Scientist: The target is a putative HTH-type transcriptional regulator from Actinomycetes: MRSLTAIASALGTSAQALMAAAEANVPLVEPVSVVRHDTVAVDSPGGSVRSLVRGARAMLPSEYTGAPASFHDYFQHDGEEFVYVVSGRIEVDVDGVLHTVAAGESVYYAGGVRHRWRGLDGEQVRLVVVQQNA

The starting binder is a nanobody: QVQLQESGGGLVQPGGSLRLSCAASGRIFNPLATSWFRQAPGKEREFVAVAVTKNGKTFYADSVQGRFTVSRDDAKNTVYLQMNSLKPEDTAVYYCAILQQRHPLVLFLYWGQGTQVTVSS

A model of the two together, with the target as the first chain:
């Protein structure tokens, strides 16, 4: 445990997040969990993000609150991703192609496609982002 | 999906040396660390060593400190585990793992297939 905490600190993450990543292939026996306003938010570009599930699951939904006014560096990873805009408007850059996505709308992209987003018009942004854990 | 493959395992006598390497089948973006784990028969998988990508810092399990060294060849994008002064208790399947940060809250750990290291007379 002490070594794991030192490693997590050196990586700029938590020991809990590191353990969760190490256990990603362990099946969960509990079929249902309810997340309320009780998961911890961490910093994200232009705001914060919290998990909407507990433990490692095939789908990894998160809630983003806020978005940066200008684009950050691209995210790129295996696994599909789905973004639903709860409030506000964003511009999503999917491999260099820009899409405006407003409240009530969504965007999907396949795994491996680079992506990033920014908030538009100074509006308060809330997103649900679901990643395939693959 | 990116896959990892270890190489360099084998049979070696006590006191001997082996060098393991870890290669990826494709690009892994924003890798935070490359680590080594091992699993002996009937035991849980255990941490061996880690190299942090950003600053090159390394950490080792107490049982291998001073005998094992993690190194990186940036030109080949390959991480090695040099294992010296090997003991019978180092016998295990060795796995490399690469920790990727996919989003601020989402980490993913790619695992290799494993390579057998056997230390015996």
């Amino acid at each position: 445990m002490r070594s794991l905490t030192a490693i997590a600190s050196a990586l700029g993450t938590s020991a809990q997040a590191l353990m969760a990543a190490a256990e990603a292939n362990v099946p969960l026996v509990e079929p249902v969990s309810v997340v309320r306003h009780d998961t911890v938010a961490v910093d994200s570009p232009g705001g914060s993000v919290r998990s909407l599930v507990r433990g490692a699951r095939a789908m990894l939904p998160s809630e983003y609150t806020g978005a940066p006014a200008s684009f950050h560096d691209y995210f790129q990873h295996d696994g599909e991703e789905f973004v639903y805009v709860v409030s506000g408007r964003i511009e999503v850059d999917v491999d260099g192609v820009l899409h405006t996505v407003a409240a009530g709308e969504s965007v999907y992209y396949a795994g491996g496609v680079r992506h990033r987003w920014r908030g538009l018009d100074g509006e308060q942004v809330r997103l649900v982002v679901v990643q395939q854990n693959a | 999906q990116v896959q990892l493959q270890e190489s360099g395992g084998g049979l070696v006598q006590p006191g001997g040396s082996l060098r393991l390497s870890c290669a990826a089948s494709g690009r892994i973006f924003n890798p935070l660390a490359t680590s080594w784990f091992r699993q002996a028969p009937g035991k849980e998988r255990e941490f061996v060593a880690v190299a942090v990508t950003k600053n090159g810092k390394t950490f080792y399990a107490d049982s291998v400190q001073g005998r094992f060294t993690v190194s990186r060849d940036d030109a080949k994008n390959t991480v090695y585990l040099q294992m010296n002064s090997l003991k019978p208790e180092d016998t295990a399947v060795y796995y490399c793992a690469i920790l990727q940060q996919r989003h601020p809250l989402v980490l993913f750990l790619y695992w290799g297939q494993g390579t057998q290291v056997t230390v015996s007379s």

Where do they meet?

Colleague: Every structure here is computed, and every binding outcome is inferred from those models rather than measured. Numbering runs sequentially along each chain, with no antibody scheme. The binder's CDR3 reaches into a pocket formed by the target's Tyr64, Phe75, His77, Glu81, His115 and Trp117. All three CDRs and some framework cover a hydrophobic helical patch around the target's Ile7, Leu11 and Leu18.

Scientist: In CDR3, Pro104 touches the target's Ser44 and Phe75, Leu107 its Ala17, and Phe108 its Ala134. Could Pro104Arg + Leu107His + Phe108Tyr boost binding?

Colleague: No, predicted binding falls sharply, and no reliable pose emerges. Added polarity may suit these surfaces poorly, but no single change can be blamed.

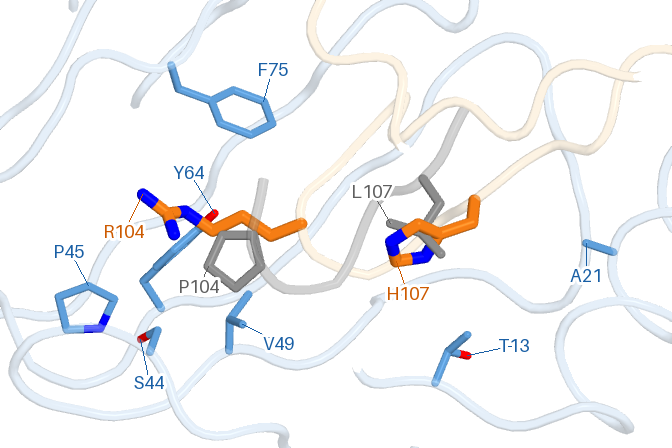
Pro104Arg and Leu107His, with old side chains gray, new ones orange, and target residues including Ala21, Ser44 and Phe75 blue. Throughout, dashed lines are the polar contacts of just the one model drawn; the discussion ignores those that don't recur across predictions.

Scientist: Leu109 in CDR3 rests on the target's Ala21. Before I order Leu109Val, does it hurt?

Colleague: No, it's predicted to be essentially neutral. The smaller valine still reaches that alanine, and the starting design remains the current lead.

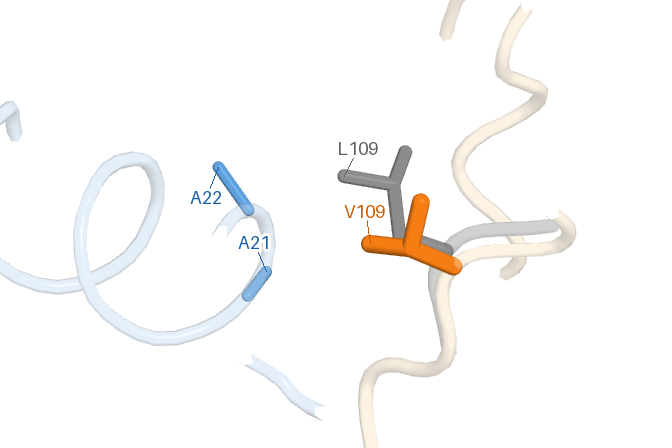
Leu109Val beside the target's Ala21 and Ala22.

Scientist: CDR1's Leu32 grazes the target's Leu11. In CDR3, Arg102 contacts the target's His77, Asp78 and Ala134, while His103 hydrogen-bonds within the pocket. Does Leu32Phe + Arg102Glu + His103Lys undermine that?

Colleague: Yes, severely in the models, which find no dependable pose. Glutamate near the target's Asp78 may be repelled, though the changes aren't separated.

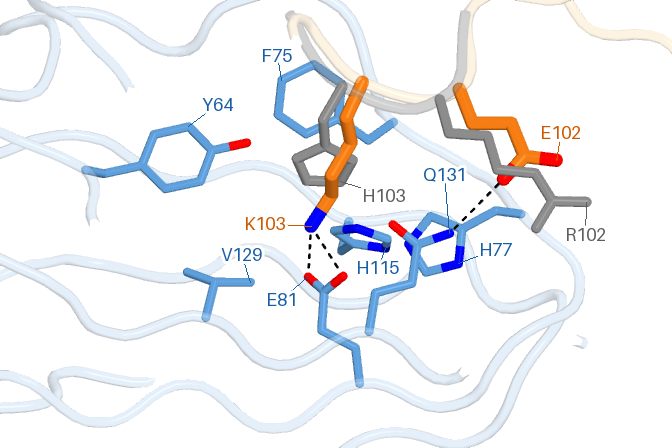
His103Lys and Arg102Glu near the target's His77, Glu81 and Gln131.

Scientist: His103 hydrogen-bonds to the target's Tyr64, His77, Glu81, His115 and Gln131. Could His103Gln boost binding?

Colleague: Yes, predicted binding improves, making this the current lead. Glutamine lies against the target's Tyr64 and Trp117 without those bonds. Its flexibility may ease the fit, but the contacts alone don't explain the gain.

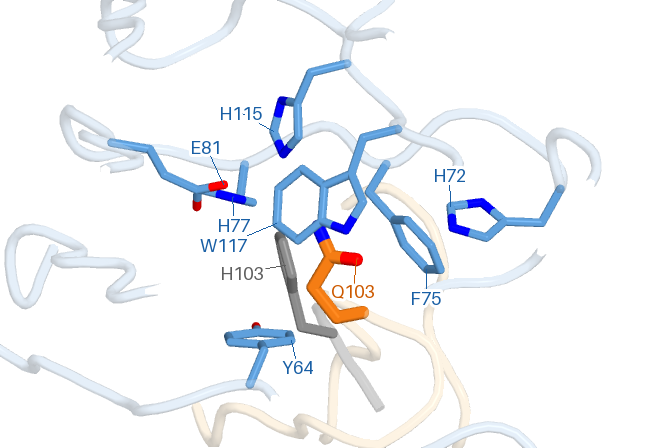
His103Gln among the target's Tyr64, Glu81 and Trp117.

Scientist: Pro104 now touches the target's His72 and Phe75, and Leu109 brushes its Asn25. Would Pro104Tyr + Leu109Ile hurt?

Colleague: No, it's computed as neutral, so the pair isn't kept. Tyrosine hydrogen-bonds to the target's Ser44 and, through its own backbone, to the target's Tyr64, while isoleucine meets the target's Ala21. Losses elsewhere, including Arg102's bond to the target's Gln131, may offset this.

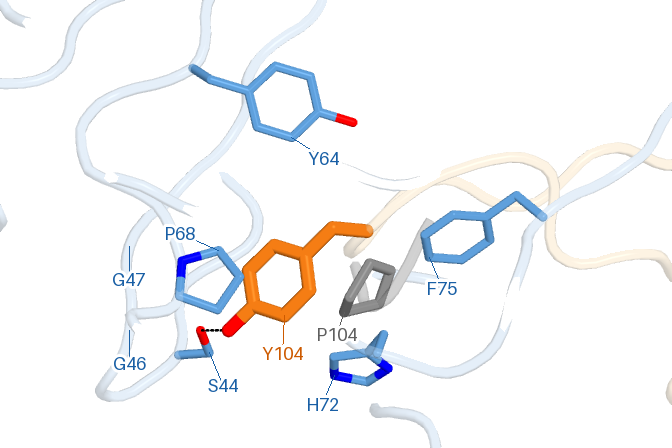
Pro104Tyr with the target's Ser44, Tyr64 and Pro68.

Scientist: CDR3's Leu99 only skims the target's Leu11 and Leu18. Does adding a change there, as Leu99Ile + Pro104Tyr + Leu109Ile, undermine the current lead?

Colleague: No, it's predicted to build on it, and all three carry forward. Only Leu99Ile distinguishes this from the previous step, so it makes the difference in this combination. Isoleucine settles against both target leucines, perhaps because branching nearer the backbone fills that gap better.

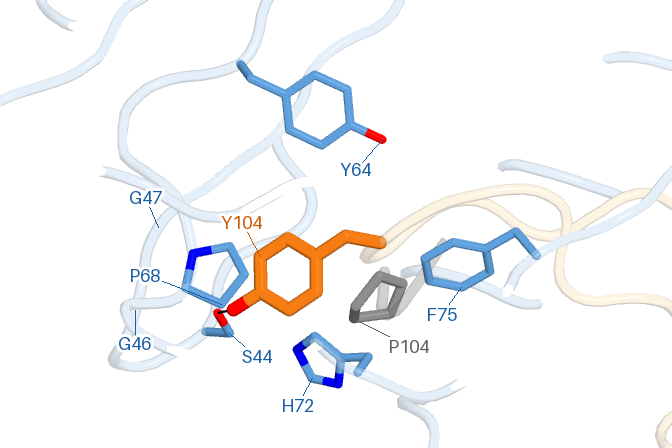
Pro104Tyr near the target's Pro68, His72 and Phe75.

Scientist: Arg102 holds the target's His77 and hydrogen-bonds to the backbone of its Ala134. Could Arg102Leu boost binding?

Colleague: No, it's expected to reduce binding. Leucine keeps the histidine contact and touches the target's Gln131, but its side chain cannot hydrogen-bond, which may matter in this design.

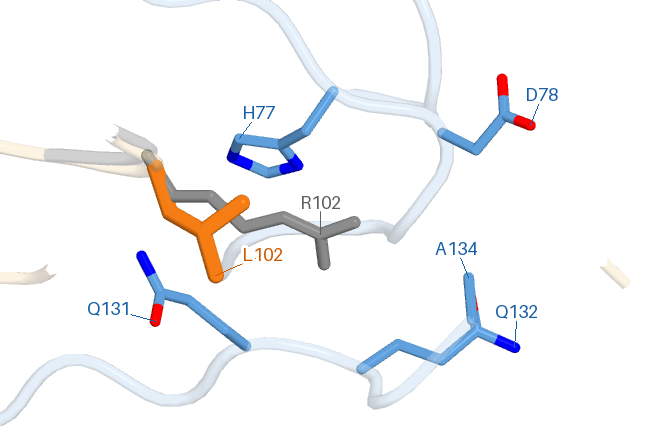
Arg102Leu beside the target's His77, Gln131 and Ala134.

Scientist: CDR2's Phe59 sits on the target's Ala10, and Ile109 on its Ala21. Before Phe59Leu + Ile109Arg goes on the order sheet, does it hurt?

Colleague: Yes, predicted binding suffers badly. Leucine still meets the helical patch, but arginine bonds to the target's Asn133 and Ala134, and the pose shifts. Lost packing against the target's Leu11 and Leu18 probably outweighs the new bonds.

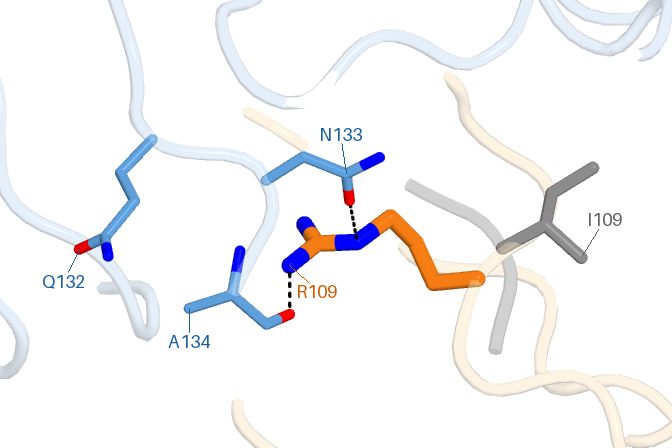
Ile109Arg near the target's Asn133 and Ala134, with the old binder laid onto the new pose.

Scientist: With Phe59 on the target's Ala10 and CDR3's Val106 on its Val49, does Phe59Asn + Val106Pro undermine binding?

Colleague: Yes, the predicted loss is large, with no credible pose. Asparagine gives up hydrophobic surface and proline may distort the loop; either could be responsible.

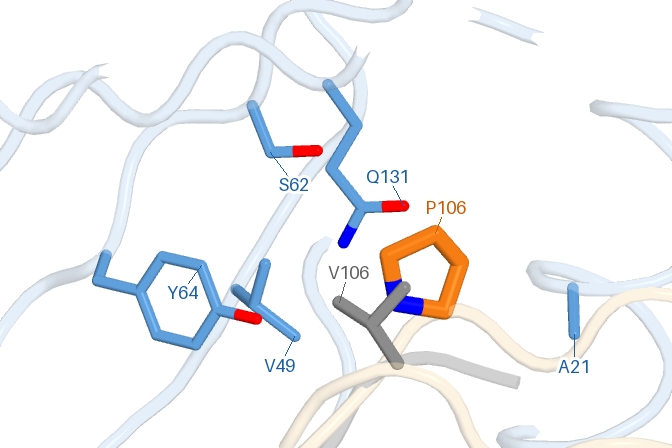
Val106Pro near the target's Val49, Tyr64 and Gln131.

Scientist: CDR1's Ala33 touches the target's Leu11, and CDR2's Val52 its Ala10 and Leu11. Could Ala33Gly + Val52Pro boost binding?

Colleague: Yes, modelled binding improves, and both join the current lead. Each now makes only faint contact, but the binder's Leu32 gains the target's Leu11 and Thr13, and the binder's Val50 gains the target's Ala10. Less bulk may let these neighbours move closer.

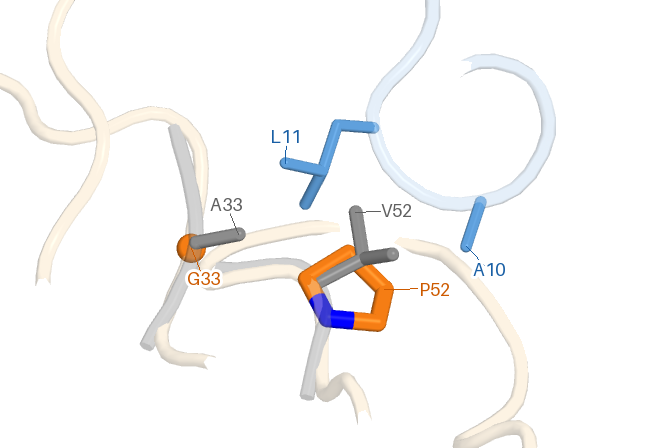
Val52Pro and Ala33Gly beside the target's Ala10 and Leu11.

Scientist: In CDR3, Leu107 lies against the target's Thr13, Ala17 and Leu18, while Tyr110 grazes its Ala134. Does Leu107Ile + Tyr110Asn hurt?

Colleague: Yes, computed binding suffers greatly. Isoleucine trades the target's Leu18 for its Ala21, and asparagine finds no lasting partner. The binder's Arg102 and Tyr104 also lose hydrogen bonds, suggesting a wider disturbance of CDR3.

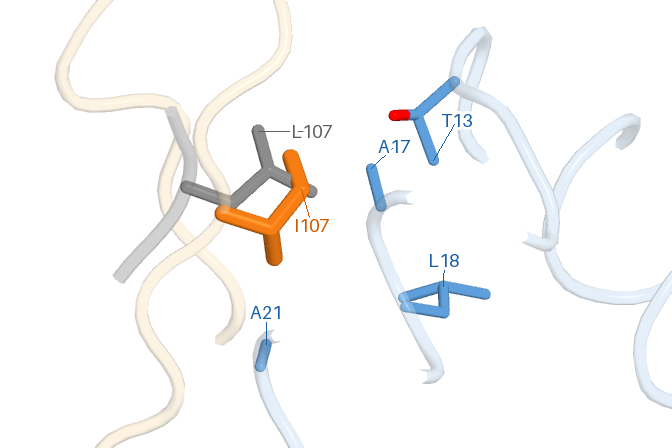
Leu107Ile among the target's Thr13, Ala17, Leu18 and Ala21.

Scientist: Arg102 now contacts the target's His77 and the backbone of its Asp78 and Ala134. Does Arg102Leu undermine this newer lead?

Colleague: No, it's predicted to keep pace, though arginine stays. Leucine again touches the target's His77 and Gln131. The cost seems to depend on the surrounding design, and the contacts don't show why.

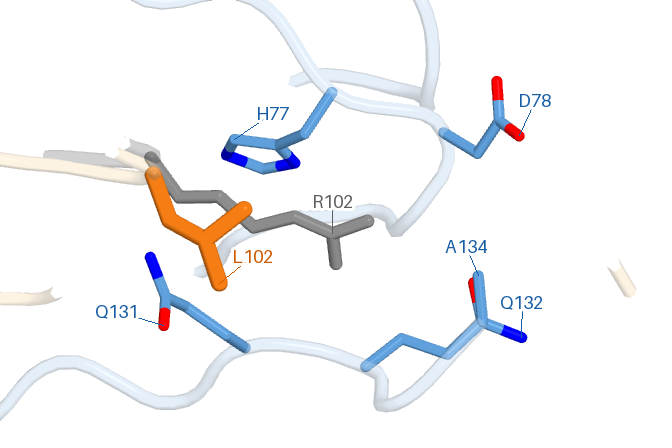
Arg102Leu with the target's His77, Asp78 and Gln131.

Scientist: Gly33 hardly reaches the target's Leu11. Could Gly33Asn boost binding?

Colleague: No, predicted binding drops steeply. Asparagine touches that leucine, but the binder's Leu32 loses the target's Leu11 and Thr13, and the binder's Val50 loses the target's Ile7. A larger, polar residue here probably crowds its neighbours off the patch.

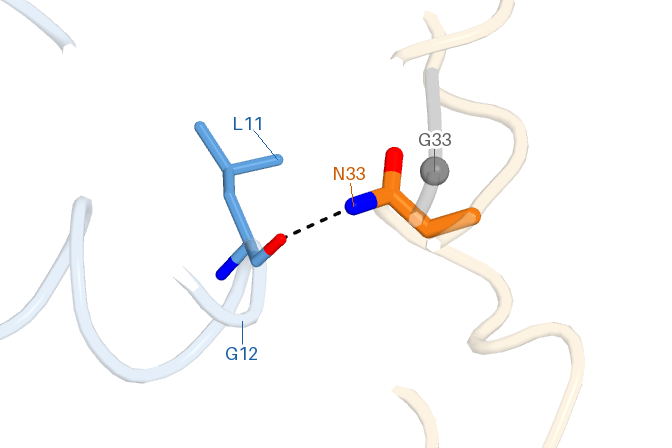
Gly33Asn beside the target's Leu11 and Gly12.

Scientist: Gln103 now touches the target's Phe75 and Trp117 and bonds to its Glu81. CDR3's Leu105 covers the target's Val42, Ser44, Ser48 and Val49. Before I order Gln103Lys + Leu105Tyr, does it hurt?

Colleague: Yes, binding is expected to suffer. Lysine forms a salt bridge with that glutamate, but tyrosine leaves both target valines. Lost packing or the cost of burying a charge could be responsible.

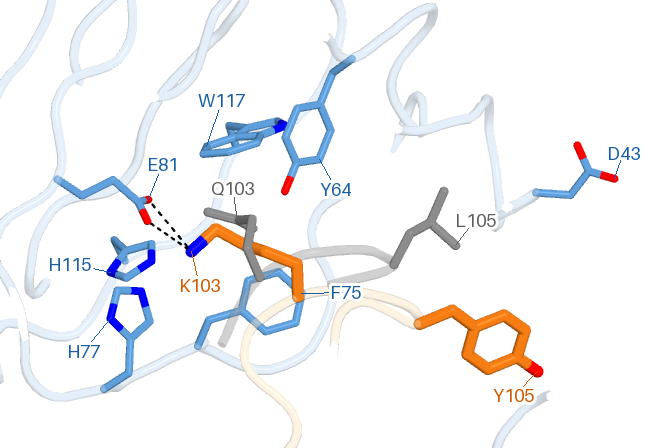
Gln103Lys and Leu105Tyr near the target's Asp43, Glu81 and Trp117.

Scientist: CDR1's Phe29 touches the target's Gln76, His77 and Gly112. Does Phe29Glu undermine the current lead?

Colleague: No, it keeps pace in the predictions, but isn't adopted. Glutamate retains only the target's Gln76, suggesting the ring's other contacts add little.

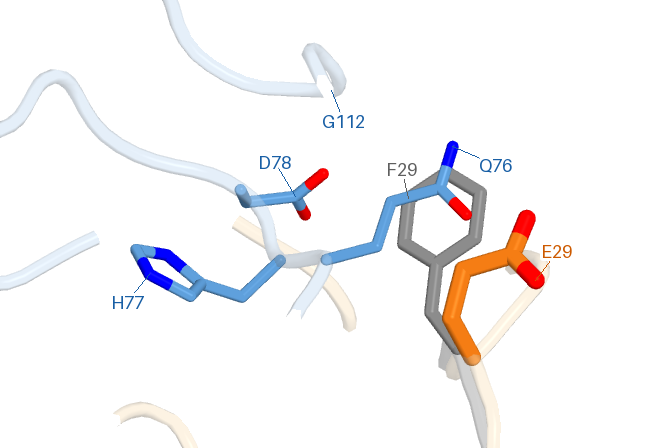
Phe29Glu near the target's Gln76, His77 and Gly112.

Scientist: Which design comes out best?

Colleague: The one carrying Ala33Gly + Val52Pro + Leu99Ile + His103Gln + Pro104Tyr + Leu109Ile. It has a confidently modelled interface and is predicted to bind far better than the start: QVQLQESGGGLVQPGGSLRLSCAASGRIFNPLGTSWFRQAPGKEREFVAVAPTKNGKTFYADSVQGRFTVSRDDAKNTVYLQMNSLKPEDTAVYYCAIIQQRQYLVLFIYWGQGTQVTVSS

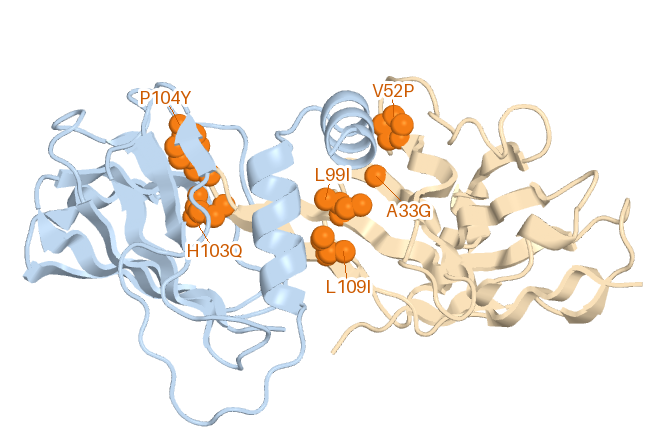
The final complex, with the target pale blue, the binder pale orange and the changed side chains as orange spheres.

Scientist: So what does this target want from a binder?

Colleague: Over its helices, the predictions favor close hydrophobic packing from the binder's Leu32, Phe47, Val50, Ile99, Leu107 and Ile109, with compact Gly33 and Pro52 apparently leaving room. At the pocket, they favor neutral, polar glutamine at binder position 103, flanked by aromatic Tyr104 and aliphatic Leu105 and Val106 against the target's strands. Arginine is the safer choice at binder position 102, while position 29 tolerates glutamate.

They argue against asparagine at binder position 33 and, less certainly because those changes come in combinations, against positive charge at 103, 104 or 109 and proline at 106. Extra hydrogen bonds alone don't promise stronger predicted binding, especially when they come at the expense of packing.